# A nanobody against the molybdopterin synthase sulfur carrier subunit

The starting design is a nanobody modelled against the strands, loops and C-terminal tail of the molybdopterin synthase sulfur carrier subunit. All structures and binding outcomes here are computed, not measured.

Target: MRILYFAWLRQRTGTGMEQVTLPEQVQTVGDLVEWLRTRSPGHARAFAELKTVRAAVNQTYVKLDHSVADGDEVAFFPPVTGG

Starting design: DVQLVESGGGLVQPGGSLRLSCAASGFTFSIDEMGWFRQAPGKEREFIGSIFVAEGITFYAVSEKGRFTISRDNSKNTLYLQMNSLRPEDTAVYYCAAAIDDDGDYTSYWGQGTLVTVSS

Modelled complex:
């Protein structure tokens, strides 16, 4: 699985991209976020508030309950607010 | 001063195509993301998609239609939305948005919108 980080998520994780192998327990985007929070203090800060994070799977915006698999590309980025 | 100005809206027949433009000016910080939204009469504003400016990577809402394409001309600081195979359901005011990340403070700026009407 390839993971992309944008904006302040990139700054907090310290990288714009990483390659990972999914643990068996990771089946959704939400599961992936929970697992990623354990990788470093920067990841923990990036994913501290789940409602502040948008996700895409294979360049399509998804909700956190969307399934993930090896071979997917997952991107994380901040929400765009209405003003 | 900061401005986003949409243009290219108008009346188009079903099955037609239209390209919207959004010119950005007056930004003193680098724009991180630009995107398109629309609001049809009586509906909530709907996200269409966005581009991350430095990375050049686009993302779309659940857009299995494949009819809309987002692109950007960095030299003109202009965002585009190419709309093909237009349907009456695409009738809406189309808004451009820009977002700037200032150390975790993701501030958004909005244009006034441009009306697209799809009607036979």
């Amino acid at each position: 699985m390839r993971i992309l980080y944008f904006a302040w998520l990139r700054q907090r994780t310290g990288t714009g991209m990483e390659q990972v192998t999914l643990p068996e327990q990771v089946q959704t985007v939400g599961d992936l976020v929970e697992w990623l929070r354990t990788r470093s203090p920067g990841h923990a800060r990036a994913f501290a508030e789940l409602k502040t994070v948008r996700a895409a799977v294979n360049q399509t915006y998804v909700k956190l309950d969307h399934s993930v698999a090896d071979g997917d590309e997952v991107a994380f980025f901040p929400p765009v607010t209405g003003g | 001063d900061v401005q986003l100005v949409e243009s290219g809206g108008g009346l188009v027949q079903p099955g037609g195509s239209l390209r919207l433009s959004c010119a950005a000016s007056g930004f003193t910080f680098s724009i991180d993301e630009m995107g398109w939204f629309r609001q049809a009469p009586g509906k909530e504003r709907e996200f269409i998609g966005s581009i991350f400016v430095a990375e050049g990577i686009t993302f779309y809402a659940v857009s299995e239609k494949g009819r809309f394409t987002i692109s950007r001309d960095n030299s003109k600081n202009t965002l585009y939305l190419q709309m093909n195979s237009l349907r009456p359901e695409d009738t809406a005011v189309y808004y451009c948005a820009a977002a700037i990340d200032d150390d975790g403070d993701y501030t958004s700026y909005w244009g006034q919108g441009t009306l697209v009407t799809v009607s036979s």

Numbering is sequential along each chain, and residues are the binder's unless labelled as the target's. In CDR2, F52, E55, I57 and F59 gather around target F6. CDR3 reaches target A7, W8 and the tail, while framework Y60 pairs its backbone with target Q59 and Y61.

Each trial mutates the parent sequence, the best design so far.

## Trial 1: E55Y/D101R

E55 forms a salt bridge with target R10, and D101 hydrogen-bonds to the backbone of target W8. What does replacing both acids do?

Prediction: Computed binding drops sharply, with no reliable pose. The more positive charge may suit the surroundings of target R10 poorly.

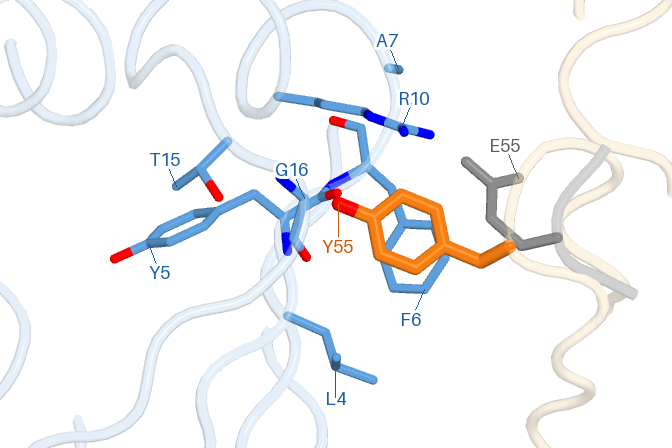
E55Y overlaid on the parent pose near target F6 and R10, with the old side chain gray, the new orange and target residues blue. Dashes in these pictures mark polar contacts in a single prediction; the discussion ignores those that don't recur across predictions.

## Trial 2: S30L/E33R

In CDR1, S30 makes no lasting contact, while E33 pairs with target R54. How do leucine and a reversed charge fare?

Prediction: A predicted gain, and this becomes the parent sequence. L30 makes no stable contact, but R33 hydrogen-bonds to the backbone of target P78. Arginine plausibly suits that carbonyl, to which glutamate cannot donate a hydrogen bond.

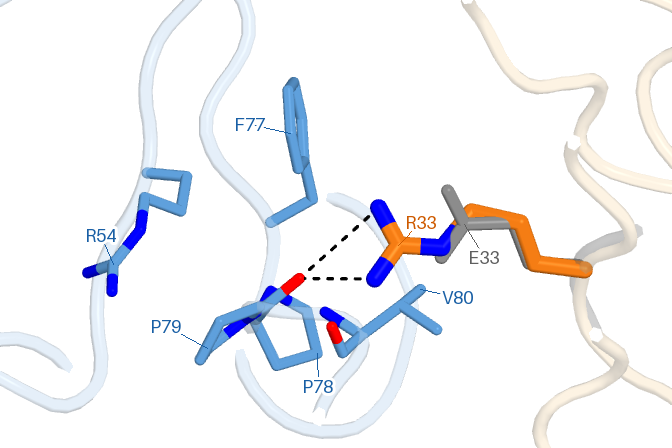
E33R with target R54, F77 and P78.

## Trial 3: G104T/Y106W

In CDR3, G104 grazes target W8, and Y106 rests on target A7 and P78. What comes of enlarging both?

Prediction: The calculation disfavors it. T104 has no steady partner, W106 only brushes target P79 and T81, and D101 loses its hydrogen bond. The bulk may unseat the loop.

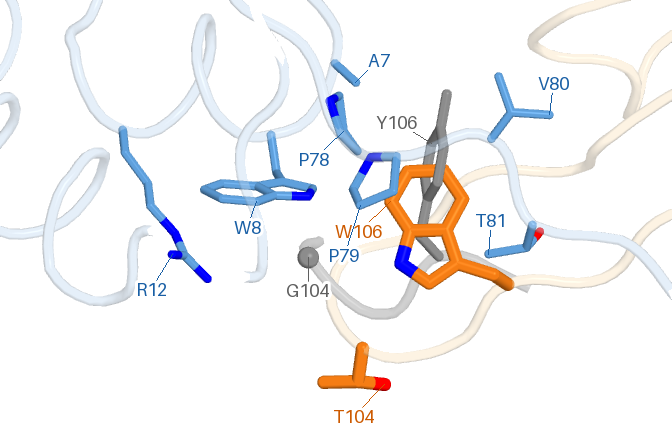
G104T/Y106W with target A7, W8 and P78.

## Trial 4: F52A/E55Y/A97V/Y106M

F52 lies against target F6 and F77, and E55 pairs with target R10. In CDR3, A97 skims target V80 and Y106 meets target A7 and P78. What if all four change?

Prediction: A large predicted loss, without a dependable pose. Removing two aromatic rings from the interface probably contributes.

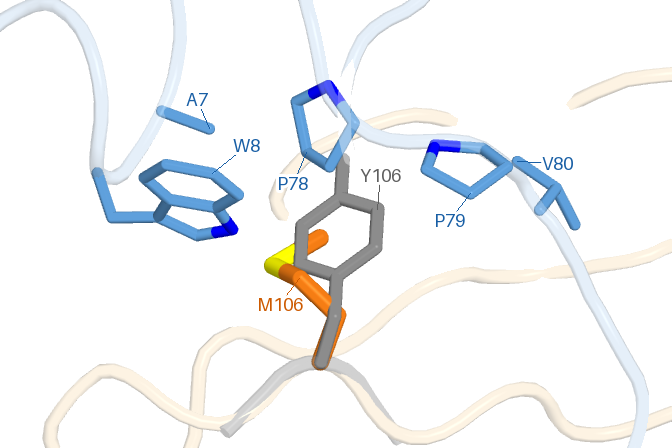
Y106M overlaid on the parent pose near target A7 and P78.

## Trial 5: F29S/R33E/I100V/G104D

F29 in CDR1 and I100 in CDR3 lack steady contacts, R33 bonds to target P78, and G104 grazes target W8. How does this more acidic variant do?

Prediction: It is far less likely to bind, by the model, and finds no clear placement. Losing arginine's backbone bond is a plausible cause.

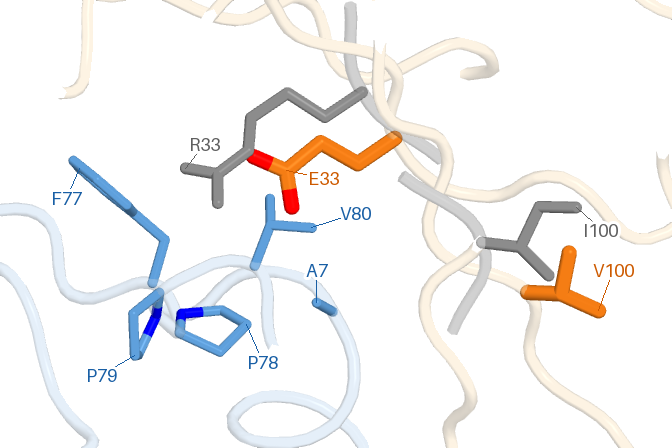
R33E/I100V with target F77, P78 and V80.

## Trial 6: R33V/T58S/Y106I/S108N

R33 and CDR3's S108 bond to the target backbone at P78 and T81, respectively. Y106 covers target A7 and P78, and CDR2's T58 brushes target Q59. What follows from replacing them?

Prediction: Computed binding falls steeply, and the pose is uncertain. Altering three contacts with the tail at once may be too much.

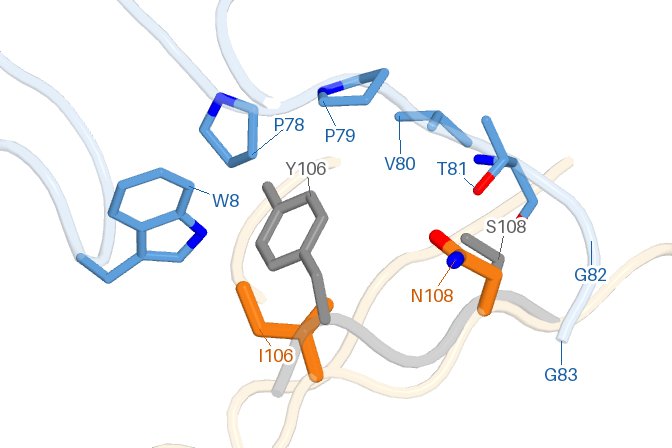
Y106I/S108N overlaid on the parent pose near target P78 and T81.

## Trial 7: D101Y/G104D

D101 bonds to the backbone of target W8, a residue G104 lightly touches. What happens when tyrosine enters and the acid moves along CDR3?

Prediction: Computed binding goes up, and both mutations are kept. Y101 packs against target A7 and P78, and D104 forms a salt bridge with target R12. Y106 shifts to target V80, and T58 gains a backbone hydrogen bond to target Q59. Together these apparently outweigh S108's lost bond to target T81.

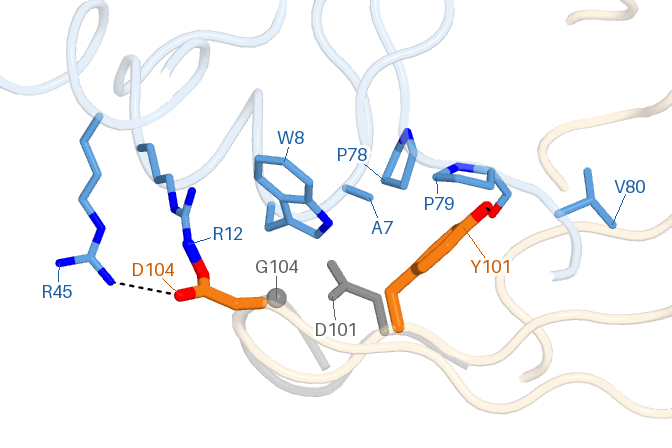
D101Y/G104D with target A7, R12 and P78.

## Trial 8: I100V/D105Y

Neither I100 nor D105 in CDR3 holds a target contact. Does mutating them matter?

Prediction: The pair is strongly disfavored by the calculation. Y105 reaches target V80, but the pose shifts, parting Y101 from target P78 and D104 from target R12. The new contact seems to come at the expense of existing ones.

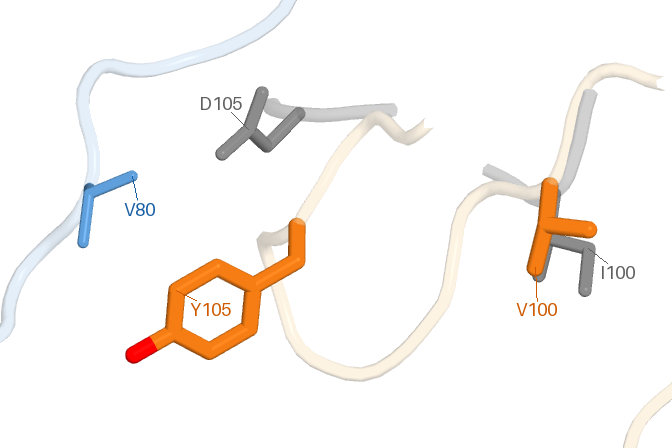
I100V/D105Y near target V80, with the parent overlaid on the variant's pose.

## Trial 9: E55W/F59S

E55 meets target F6 and R10, while F59 spans target F6, A56, Q59, Y61, A75 and F77. What if one position gains an aromatic group and the other loses one?

Prediction: The predicted loss is large, with no settled pose. Serine probably cannot cover the broad, mostly nonpolar patch beneath F59.

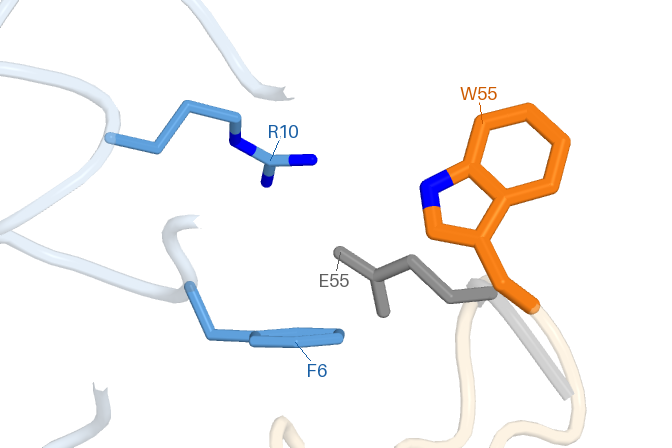
E55W overlaid on the parent pose near target F6 and R10.

## Trial 10: E55V/Y106V

E55 pairs with target R10, and Y106 lies along target P79, V80 and T81. How do two valines compare?

Prediction: Computed binding is about unchanged, and the parent sequence stays. V55 just grazes target F6, while V106 sits against target T81 and G82. The salt bridge appears dispensable here.

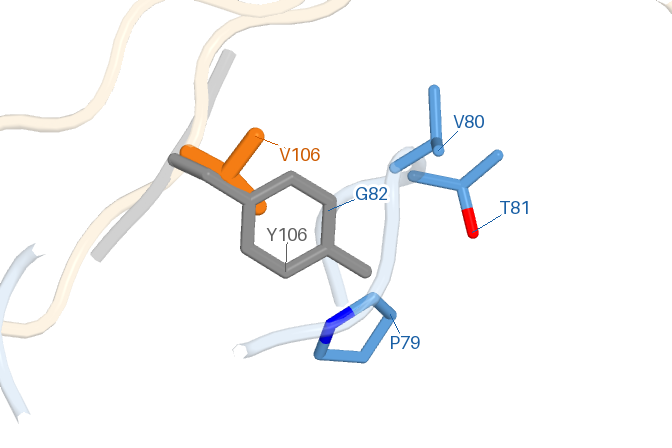
Y106V with target P79, V80, T81 and G82.

## Trial 11: F52W/I57T/D104Y/Y106W

F52 and I57 press on target F6, D104 pairs with target R12, and Y106 lines the tail. What do three bigger side chains and a threonine bring?

Prediction: By the model, binding is much less likely, and no convincing pose emerges. Crowding and the removal of D104's charge could both contribute.

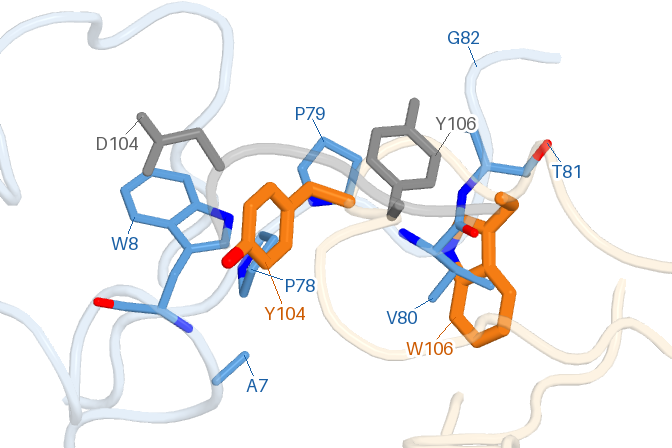
D104Y/Y106W overlaid on the parent pose near target W8, P79 and V80.

## Trial 12: R33I/F52T/E55Y/I57S

R33 now contacts target Y61, F77, P78 and V80, and the other three all touch target F6. How does this combination fare?

Prediction: Computed binding goes far down, leaving the placement unresolved. Small polar residues at 52 and 57 likely cover target F6 poorly.

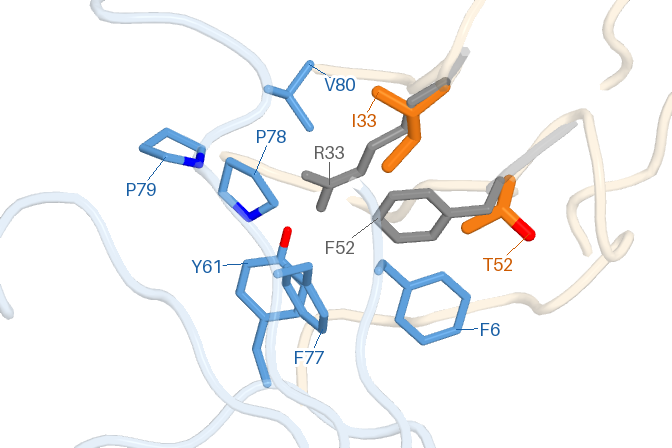
R33I/F52T overlaid on the parent pose near target F6, F77 and P78.

## Trial 13: R33E/Y101F

R33 hydrogen-bonds to target Y61 and P78, and Y101 rests on target A7 and P78. What do a reversed charge and one hydroxyl fewer do?

Prediction: A large predicted loss, with no trustworthy pose. As in trial 5, suspicion falls on glutamate facing a backbone carbonyl, though neither trial isolates it.

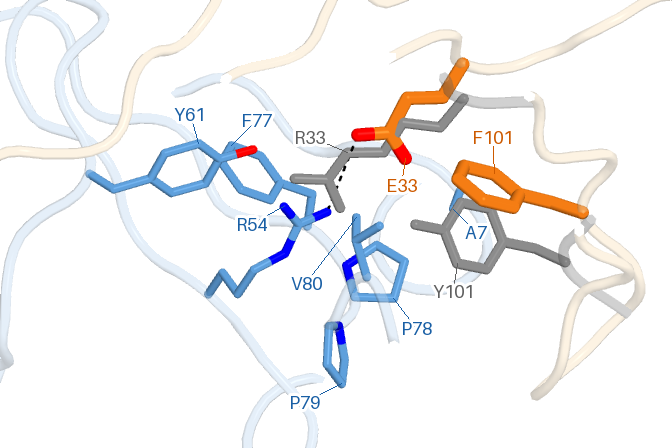
R33E/Y101F with target A7, Y61 and P78.

## Trial 14: F29S/A99S/I100V/Y101D

F29 and I100 have no regular partners, CDR3's A99 touches target V80, and Y101 meets target A7 and P78. What results from a more polar set?

Prediction: The calculation favors it, and all four mutations carry forward. S29 and V100 remain without steady contacts, and S99 only skims target V80. D101 hydrogen-bonds to target Q11, R33 adds a bond to the backbone of target P79, and Y106 settles on target A7 and W8. This rearrangement may more than repay the loss of D104's salt bridge.

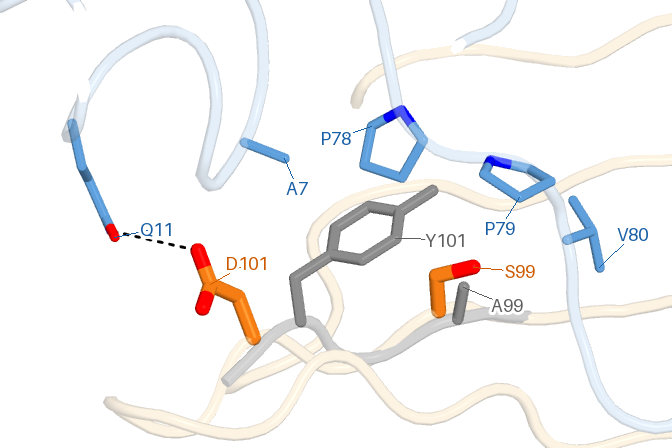
A99S/Y101D with target A7, Q11 and V80.

## Trial 15: S50T/E55D

In CDR2, S50 has no firm contact, while E55 touches target F6 and R10. What do two conservative mutations change?

Prediction: Computed binding drops a long way. T50 brushes target V80, and D55 keeps the salt bridge but leaves target F6. T58 loses its bond to target Q59, and framework W110 leaves target G83. Since valine was tolerated at 55, these wider changes may matter more than the shorter side chain.

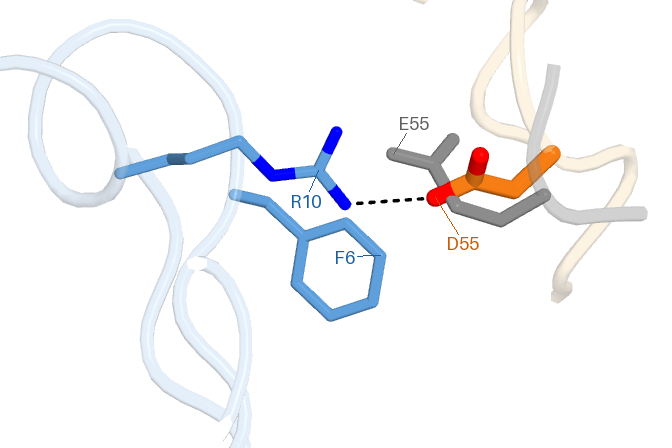
E55D with target F6 and R10.

## Trial 16: F52I/I57K/A97F/S108H

F52 and I57 cover target F6, A97 grazes target V80, and S108 bonds to target T81. What is the effect of reworking both areas?

Prediction: The variant is heavily disfavored by the calculation. I52 retains the old contacts, K57 pairs with target E73, F97 packs against target V80, and H108 bonds to the target backbone at P79 and T81. However, E55 loses both partners and R33 its bond to target P79, suggesting a poorer overall fit.

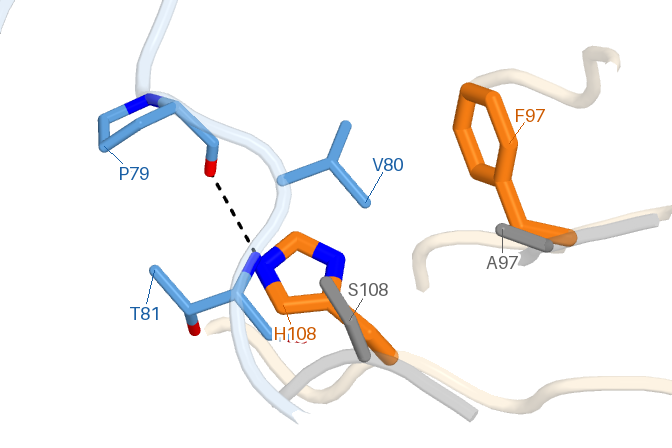
A97F/S108H with target P79, V80 and T81.

## Trial 17: S29F/I57T/S99A/D105L

S29 and D105 lack stable contacts, I57 sits on target F6, and S99 skims target V80. How do two reversions fare alongside threonine and leucine?

Prediction: The result is a large predicted loss. T57 still meets target F6, A99 rests on target V80, and F29 and L105 find no steady partner. Despite some added packing, R33 and T58 lose their hydrogen bonds to target P78 and Q59, which may explain part of the drop.

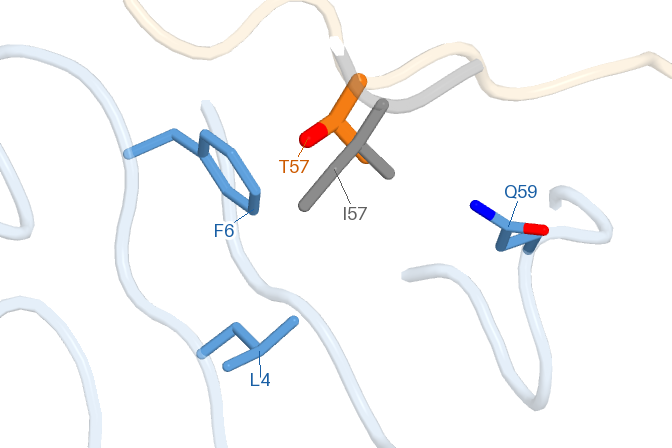
I57T with target L4, F6 and Q59.

## The design with F29S/S30L/E33R/A99S/I100V/G104D

The best design comes from trial 14 and is, by the model, far more likely to bind than the start, with a confidently predicted interface.

Final sequence: DVQLVESGGGLVQPGGSLRLSCAASGFTSLIDRMGWFRQAPGKEREFIGSIFVAEGITFYAVSEKGRFTISRDNSKNTLYLQMNSLRPEDTAVYYCAASVDDDDDYTSYWGQGTLVTVSS

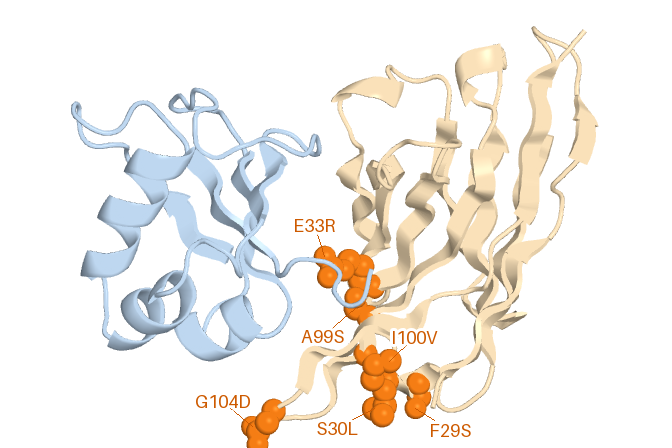
The final complex, with the target pale blue, the binder pale orange and side chains that differ from the start as orange spheres.

## What this target wants

The predictions favor a hydrophobic cover over target F6 and F77, built from aromatic F52 and F59 and aliphatic I57, beside backbone bonds from T58 and Y60. Along the target's tail they favor hydrogen-bond donors, notably R33, with S108 and framework R45, plus aromatic packing from F37, Y106 and W110. Acidic E55 and D101 meet target R10 and Q11, though valine at 55 and tyrosine at 101 are each accommodated in one combination.

The calculation disfavors variants that replace R33, F52, I57, F59 or S108, put an aromatic residue at 55 or tryptophan at 106, or make 105 hydrophobic. Because mutations always came in groups, these assignments are inferences. Across the trials, the predictions warn against adding a contact that dislodges the ones around it.